Side-chain preferences of a nanobody against an Ead/Ea22-like family protein

The surface that the nanobody covered on its target, an Ead/Ea22-like family protein, comprised a strand rich in aromatic residues, a helix bearing both small nonpolar and charged side chains, and a C-terminal loop containing a tryptophan. All structures and binding outcomes described here were computational predictions, and none was measured.

Target sequence: MSTTNFLDSLDYEQLKFCRDECEARIRAIKEEEKKVAWAVTDRGINFGWFRTEDYPKAVECLAAAAAERWADADKENPGTRYELNIAIEGERLPLSEYNALFADGQWG

Starting nanobody sequence: QLQLVESGGGLVQAGGSMRLSCAASGTRKLYTMGWHRQAPGKQRELVAKIIIKVTFEDDSVKGRFTISRDNTKNTVYLQMNSLKVEDTAVYYCAARDTGGFYTDYWGQGTQVTVSS

Backbone model:
Amino acid sequence: MSTTNFLDSLDYEQLKFCRDECEARIRAIKEEEKKVAWAVTDRGINFGWFRTEDYPKAVECLAAAAAERWADADKENPGTRYELNIAIEGERLPLSEYNALFADGQWG
Amino acid sequence: QLQLVESGGGLVQAGGSMRLSCAASGTRKLYTMGWHRQAPGKQRELVAKIIIKVTFEDDSVKGRFTISRDNTKNTVYLQMNSLKVEDTAVYYCAARDTGGFYTDYWGQGTQVTVSS
């Protein structure tokens, strides 16, 4: 069911309830504690996420990615070395989203 | 279409060792690969993962299991030492496609049985 179809099915009191629930959920999201997850990236390729406390492992991954990409650059496309942009990017996530990245059965 | 093929499972006595292997088909470079396991009646759990060369092993297997990969191939290994009966499970190879979407790929699983 689309959001529009769901809303069209509601009467006045049901719409008021949904409005109030949405406002409460938005307020909770704004107040939710945030935590930084680290990503090692290269121009849109995200190699994986690292926990806040695993920043040193993210740095190790950056070094490995840089070395591997540099050694392999230009083998198929000349000039690729000069386009490398390997970085660690921090994403401040609500704790619920942070925990979902690292939940059991997930990769993190 | 990416396919993951596990090998190396079987029966082993407690205290023994076993090495699992997983090869990915196709030409797409996979930066994140790893192993999960599922014991009877339990949820599937992460055992170990490797992001490029950086490894993570679950606390329950740290010091006993080592994940590694072939630097030139999409092949990942799990060396399992000092095996315990509680390590008995189906072990699944997994890989994450980083082509702008976090699509997970799973192998069919290989049974590891540790007898006392």
């Amino acid at each position: 069911m689309s959001t529009t179809n769901f809303l069209d099915s509601l009467d006045y009191e049901q719409l008021k309830f949904c409005r109030d629930e949405c406002e409460a959920r938005i307020r909770a999201i704004k107040e939710e504690e945030k935590k930084v997850a680290w990503a090692v990236t290269d121009r849109g390729i995200n190699f994986g996420w690292f926990r806040t406390e695993d920043y040193p492992k993210a740095v190790e991954c950056l070094a490995a990615a840089a070395a591997e990409r540099w050694a392999d650059a230009d083998k198929e496309n000349p000039g690729t070395r000069y386009e490398l942009n390997i970085a660690i990017e921090g994403e401040r996530l609500p704790l619920s989203e942070y925990n979902a990245l690292f939940a059991d059965g997930q990769w993190g | 279409q990416l396919q993951l093929v596990e090998s190396g499972g079987g029966l082993v006595q407690a205290g023994g060792s076993m090495r699992l292997s997983c090869a990915a088909s196709g030409t797409r470079k996979l930066y994140t690969m790893g192993w999960h396991r599922q014991a009877p009646g339990k949820q599937r759990e992460l055992v170990a993962k490797i992001i490029i060369k950086v490894t993570f092993e679950d606390d329950s297997v740290k010091g006993r299991f080592t994940i590694s990969r072939d630097n030139t191939k999409n092949t990942v290994y799990l060396q399992m030492n000092s095996l315990k009966v509680e390590d008995t499970a189906v072990y699944y190879c997994a890989a994450r496609d980083t082509g702008g979407f976090y699509t997970d790929y799973w192998g069919q699983g290989t049974q590891v049985t540790v007898s006392s």

Residues are numbered sequentially along each chain, not by an antibody scheme. In the starting design, CDR1 met the target's Phe47 and the charged end of the helix, CDR2 spanned the strand and helix, and residues from all three CDRs and the framework surrounded the target's Trp107. Each mutant was made from the best design so far and compared with it.

The K49T mutant, edited in CDR2, scored above the starting design. Lysine had lain against the target's Trp107 and hydrogen-bonded to the backbone of Trp107 and Gly108. Threonine kept only the packing, and binder Ile51 lost target Phe47, but framework His36 gained packing and a backbone hydrogen bond with target Gln106. A compact, neutral residue may have accommodated the terminal loop better. The edit was carried forward.

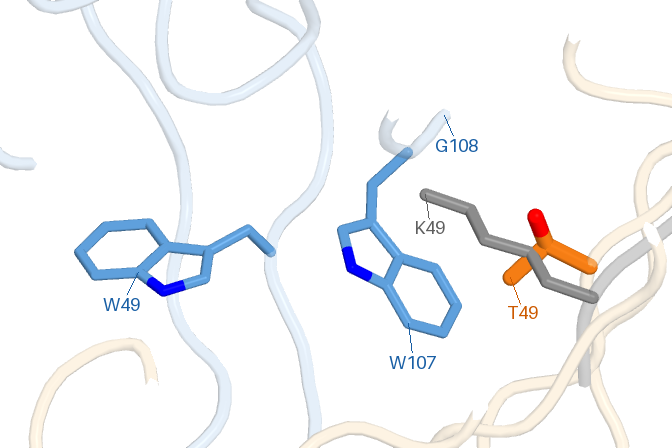
K49T beside target Trp49, Trp107 and Gly108, with the old side chain in gray, the new one in orange and target residues in blue. Each close-up shows one of several predicted models, with close polar atoms joined by dashes; some don't hold up in repeat predictions, and the text doesn't count them.

K53V, also in CDR2, was computed to be unfavorable. Valine touched Ala64 on the target helix, as lysine had, while binder His36 exchanged its interactions with target Gln106 for packing against Trp107. The loss of a positive charge near the helix's acidic residues may have mattered, although the lysine had formed no salt bridge.

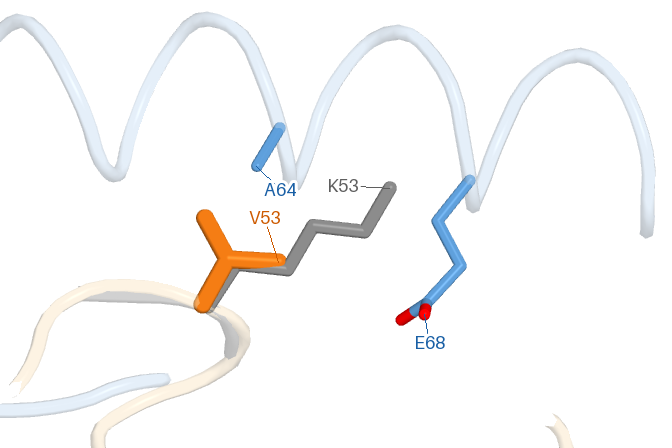
K53V shown with target Ala64 and Glu68.

T49D scored far below the best design so far. Threonine had rested against the target's Trp107, whereas with aspartate the nanobody could not be placed reliably on the target. A carboxylate is costly to remove from water, and the indole ring and nearby backbone carbonyls probably offered little compensation.

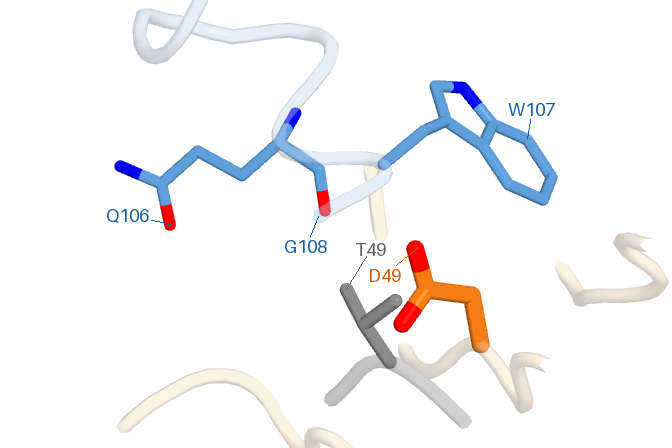
T49D shown with target Gln106, Trp107 and Gly108.

The CDR2 edit I51G was computed to be strongly unfavorable. Isoleucine had covered Gly48 and Phe50 of the target strand, and the mutant yielded no dependable binding geometry. Glycine both removes hydrophobic surface and loosens the backbone, and either effect could have unseated the loop.

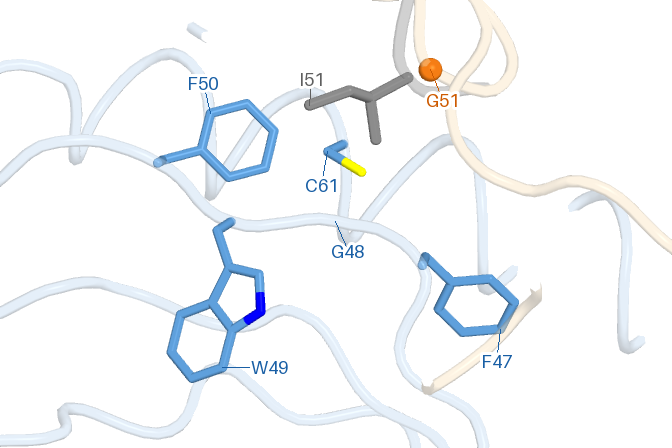
I51G laid onto the earlier design's pose, with target Phe47, Gly48, Trp49, Phe50 and Cys61.

I52M scored about level with the best design so far and was not kept. Like isoleucine, methionine at this CDR2 position contacted the target's Phe47, Cys61, Ala64 and Ala65, and it also reached Glu68. Binder Thr98 gained contact with target Asn46, but binder Thr32 lost its hydrogen bond to target Phe47, and binder Ile51 left target Gly48. The nonpolar patch appeared to tolerate a longer chain without rewarding it.

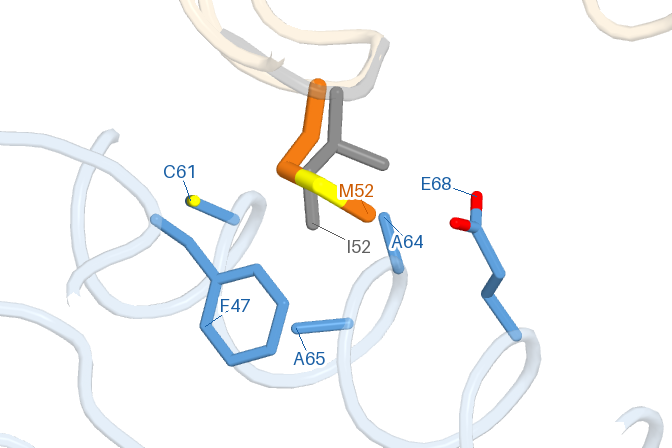
I52M among target Phe47, Cys61, Ala64, Ala65 and Glu68.

In CDR3, T98G was computed to be roughly neutral, and threonine was retained. Its packing against the target's Ile45 gave way to a hydrogen bond between the glycine backbone and that of target Asn46. A main-chain interaction with the strand seemed to offset the missing side chain.

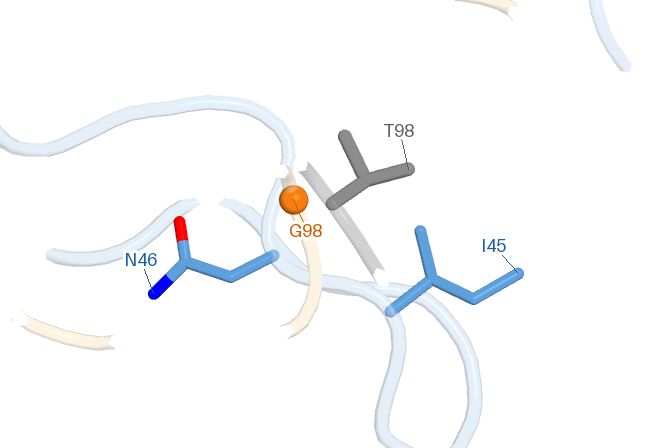
T98G next to target Ile45 and Asn46.

The R96H mutant scored far below the best design so far. Both arginine and histidine at this CDR3 position lay against the target's Trp107, but in the mutant the binder's Asp104 lost its hydrogen bond and packing with that tryptophan. The long, cationic arginine may have organized this part of CDR3 in a way that a shorter, largely uncharged ring could not.

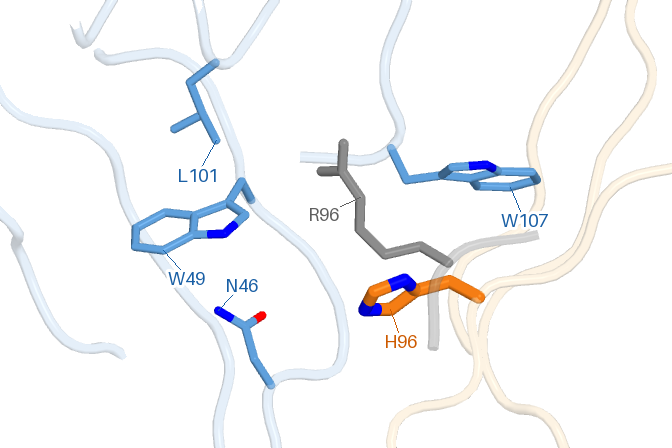
R96H shown with target Asn46, Trp49, Leu101 and Trp107.

G34L, in CDR1, was computed to be unfavorable. Glycine had only grazed the target's Trp107, and leucine found no persistent partner on the target. In the framework, His36 lost its interactions with target Gln106, and Leu46 lost contact with target Trp107. The absence of a side chain had probably left room for the terminal loop to settle against the nanobody.

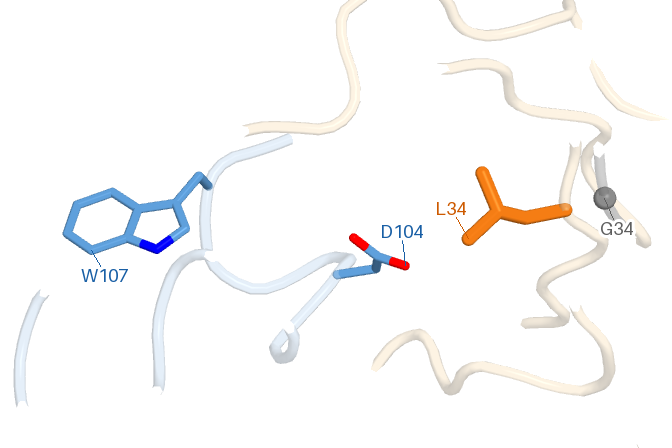
G34L near target Asp104 and Trp107.

A94D scored below the best design so far. The CDR3 alanine had set its methyl group against the target's Trp107, whereas aspartate merely brushed target Gln106. The binder's Asp104 also lost both its hydrogen bond and its packing with the tryptophan. As at binder position 49, an added negative charge seemed poorly suited to the ring's nonpolar surroundings.

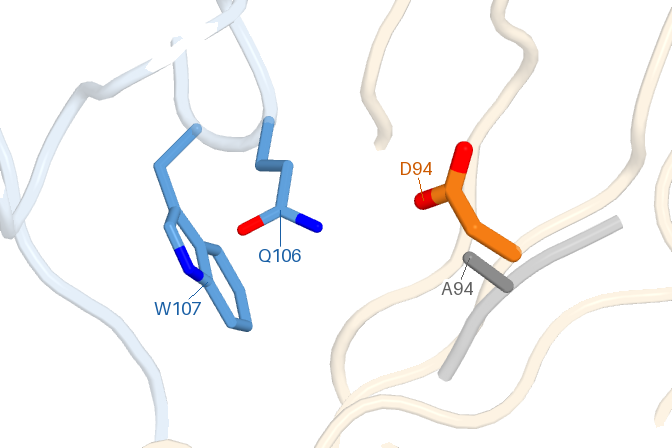
A94D beside target Gln106 and Trp107.

The I52D edit was computed to be unfavorable. It replaced hydrophobic contact with the target's Phe47, Cys61, Ala64 and Ala65 with a carboxylate close to target Glu68, where repulsion was likely. Binder Tyr31 gained a hydrogen bond to target Arg69, but the salt bridge from binder Lys29 to target Asp72 disappeared, along with the bond from binder Thr32 to target Phe47 and the packing of binder His36 on target Gln106.

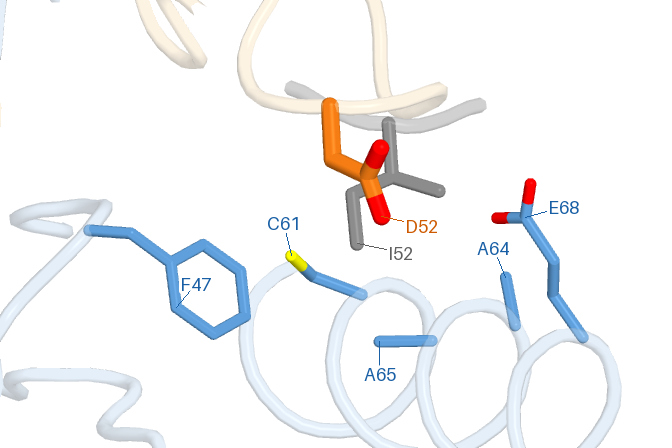
I52D among target Phe47, Cys61, Ala64, Ala65 and Glu68.

K53I scored below the best design so far. Isoleucine preserved the contact with target Ala64, although the neighboring binder Ile52 lost its own, and binder His36 again shifted from target Gln106 to Trp107. New contacts from binder Leu46 and Phe56 to the terminal loop did not make up the difference. Together with K53V, this suggested that the position suited a flexible, charged residue better than a β-branched hydrophobic one.

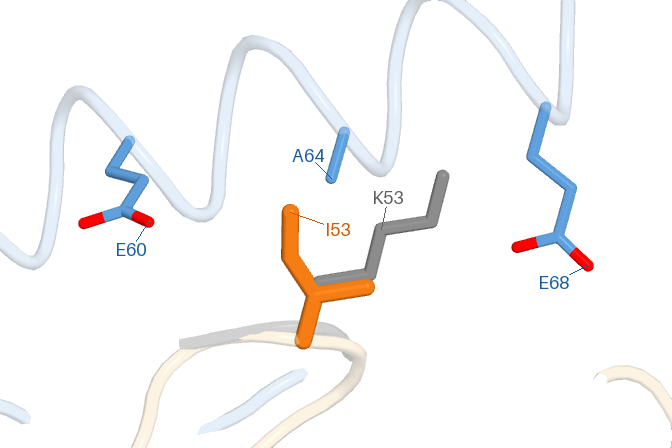
K53I shown with target Glu60, Ala64 and Glu68.

For R96I, the computed effect was unfavorable. Isoleucine still touched the target's Trp107, but binder Asp104 no longer hydrogen-bonded to it. Binder His36 also parted from target Gln106, while binder Tyr31 gained a bond to target Arg69. Both arginine replacements thus cost the same hydrogen bond to the tryptophan, implying that contact with the ring was only part of the arginine's role.

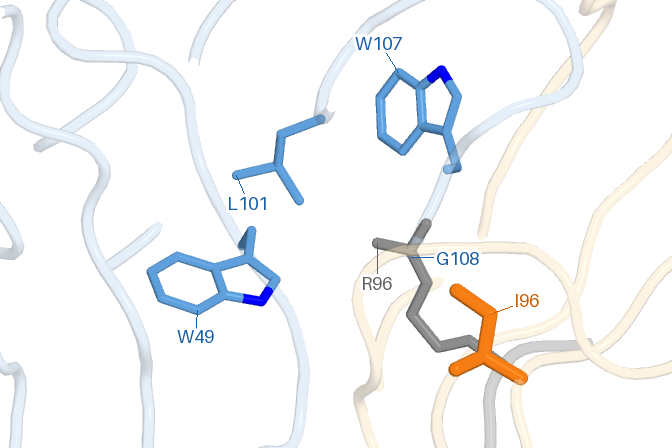
R96I shown with target Trp49, Leu101, Trp107 and Gly108.

I52V scored above the best design so far and was carried forward, giving K49T + I52V. Valine, one carbon smaller, retained the contacts with target Phe47, Cys61, Ala64 and Ala65. Binder His36 and Phe56 gained packing on target Trp107 and Gly108, respectively, while binder Ile51 left target Gly48 and the backbone of binder Thr55 lost its bond to target Lys57. The smaller hydrophobic residue may have filled the patch while allowing a better fit at the terminal loop.

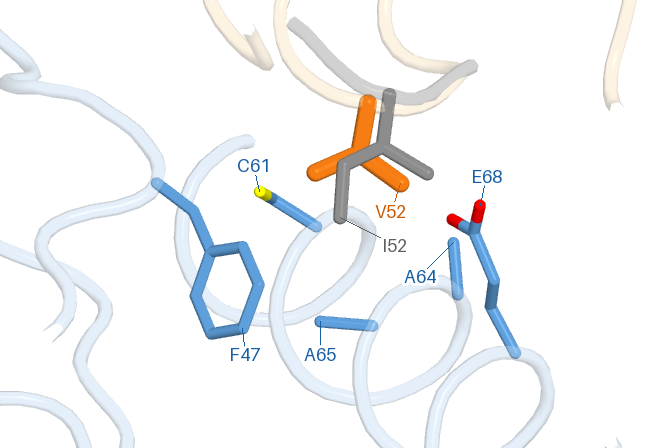
I52V among target Phe47, Cys61, Ala64, Ala65 and Glu68.

V54R was computed to be highly unfavorable. This CDR2 valine had nestled against Lys57, Glu60 and Cys61 of the target helix, and no trustworthy arrangement of the complex emerged with arginine. Although arginine could in principle pair with the glutamate, it was probably too bulky for the site and may also have been repelled by the lysine.

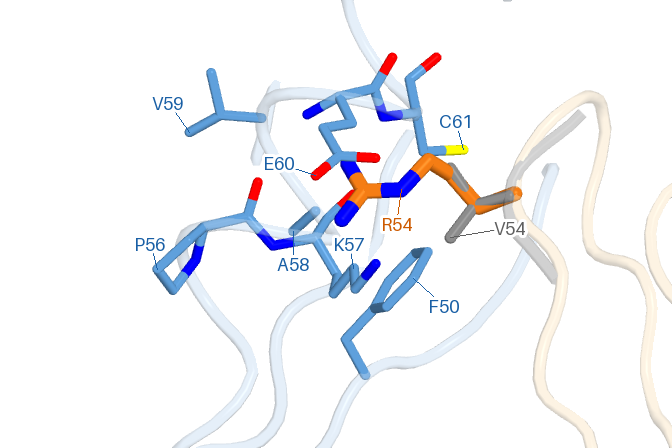
V54R laid onto the earlier design's pose, with target residues including Phe50, Lys57, Glu60 and Cys61.

The CDR1 mutant T32A scored about the same as the best design so far and was not adopted. Alanine kept the contact with target Trp107 but could not reproduce threonine's hydrogen bond to the backbone of target Phe47. Binder Val54 and Thr98 picked up target Phe50 and Ile45, respectively, and binder His36 lost the tryptophan. The hydroxyl appeared dispensable, or its loss was balanced by the new packing.

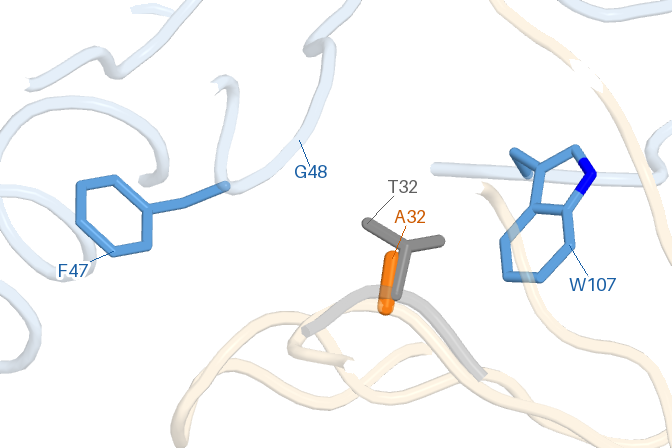
T32A beside target Phe47, Gly48 and Trp107.

Y31I, also in CDR1, scored far below the best design so far. Tyrosine had spanned the target's Ile45 and Phe47, whereas isoleucine reached only Phe47. Binder Phe101 lost target Leu93, and binder Phe56 moved from target Gly108 to Gln106. Hydrogen bonds gained by binder Thr55 and Arg96 did not compensate, which suggested that a broad aromatic face on the strand was worth more than these polar contacts.

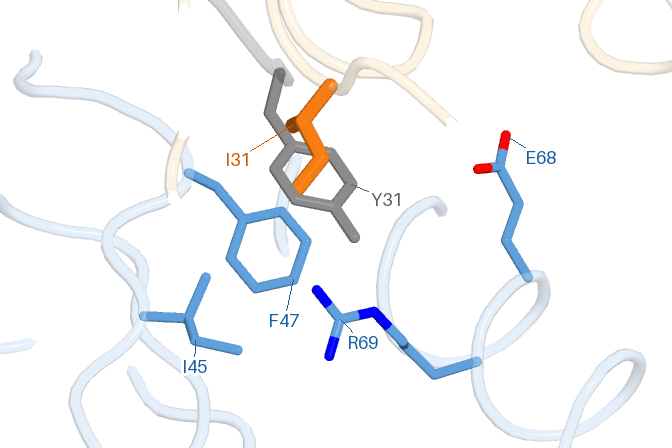
Y31I shown with target Ile45, Phe47, Glu68 and Arg69.

G99S, in CDR3, was computed to be favorable and was kept. Neither glycine nor serine made lasting contact with the target, and the only change elsewhere was that binder Phe56 lost target Gly108. The contacts therefore did not explain the gain, although serine may have restrained a flexible loop.

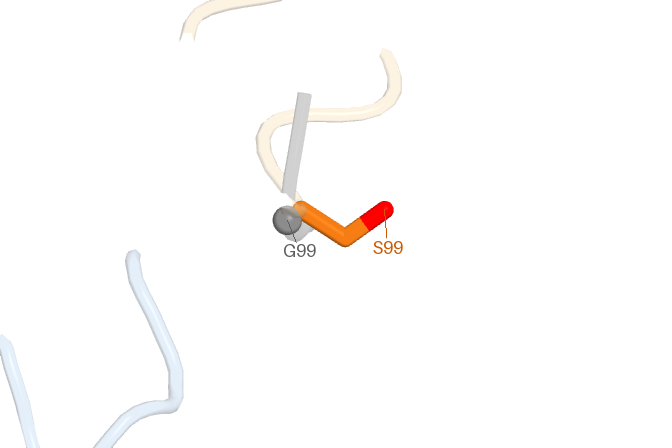
G99S, with no target residue close enough to be drawn.

The best design overall was K49T + I52V + G99S, which scored far above the starting design and had a confidently predicted interface.

Final nanobody sequence: QLQLVESGGGLVQAGGSMRLSCAASGTRKLYTMGWHRQAPGKQRELVATIIVKVTFEDDSVKGRFTISRDNTKNTVYLQMNSLKVEDTAVYYCAARDTSGFYTDYWGQGTQVTVSS

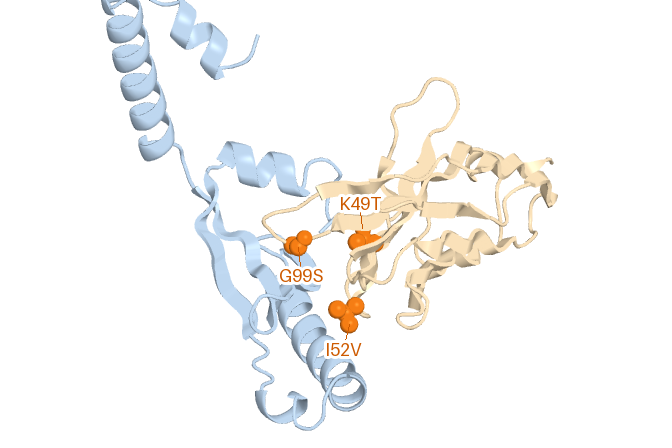
The whole final complex, with the target in pale blue, the binder in pale orange and side chains that differ from the start as orange spheres.

Taken together, the predictions favored a binder that enclosed the target's Trp107 without crowding it. On the binder this meant a compact, neutral threonine at 49, small residues at 34 and 94, and arginine at 96, accompanied by a hydrogen bond from binder Asp104 to the tryptophan. Aspartate at 49 or 94, leucine at 34 and either replacement of the arginine were disfavored. Along the target strand, the predictions favored an aromatic residue at binder position 31, over target Ile45 and Phe47, and a substantial hydrophobic side chain at 51, against target Phe50.

Against the target helix, the computed preference was for small hydrophobic residues at binder positions 52 and 54, with valine the best of those tried, and for lysine over valine or isoleucine at 53. An acid at 52 and a bulky cation at 54 were the choices to avoid. The binder's Thr32 and Thr98 each tolerated a smaller residue, while at 99, away from direct contact, the predictions favored serine over glycine.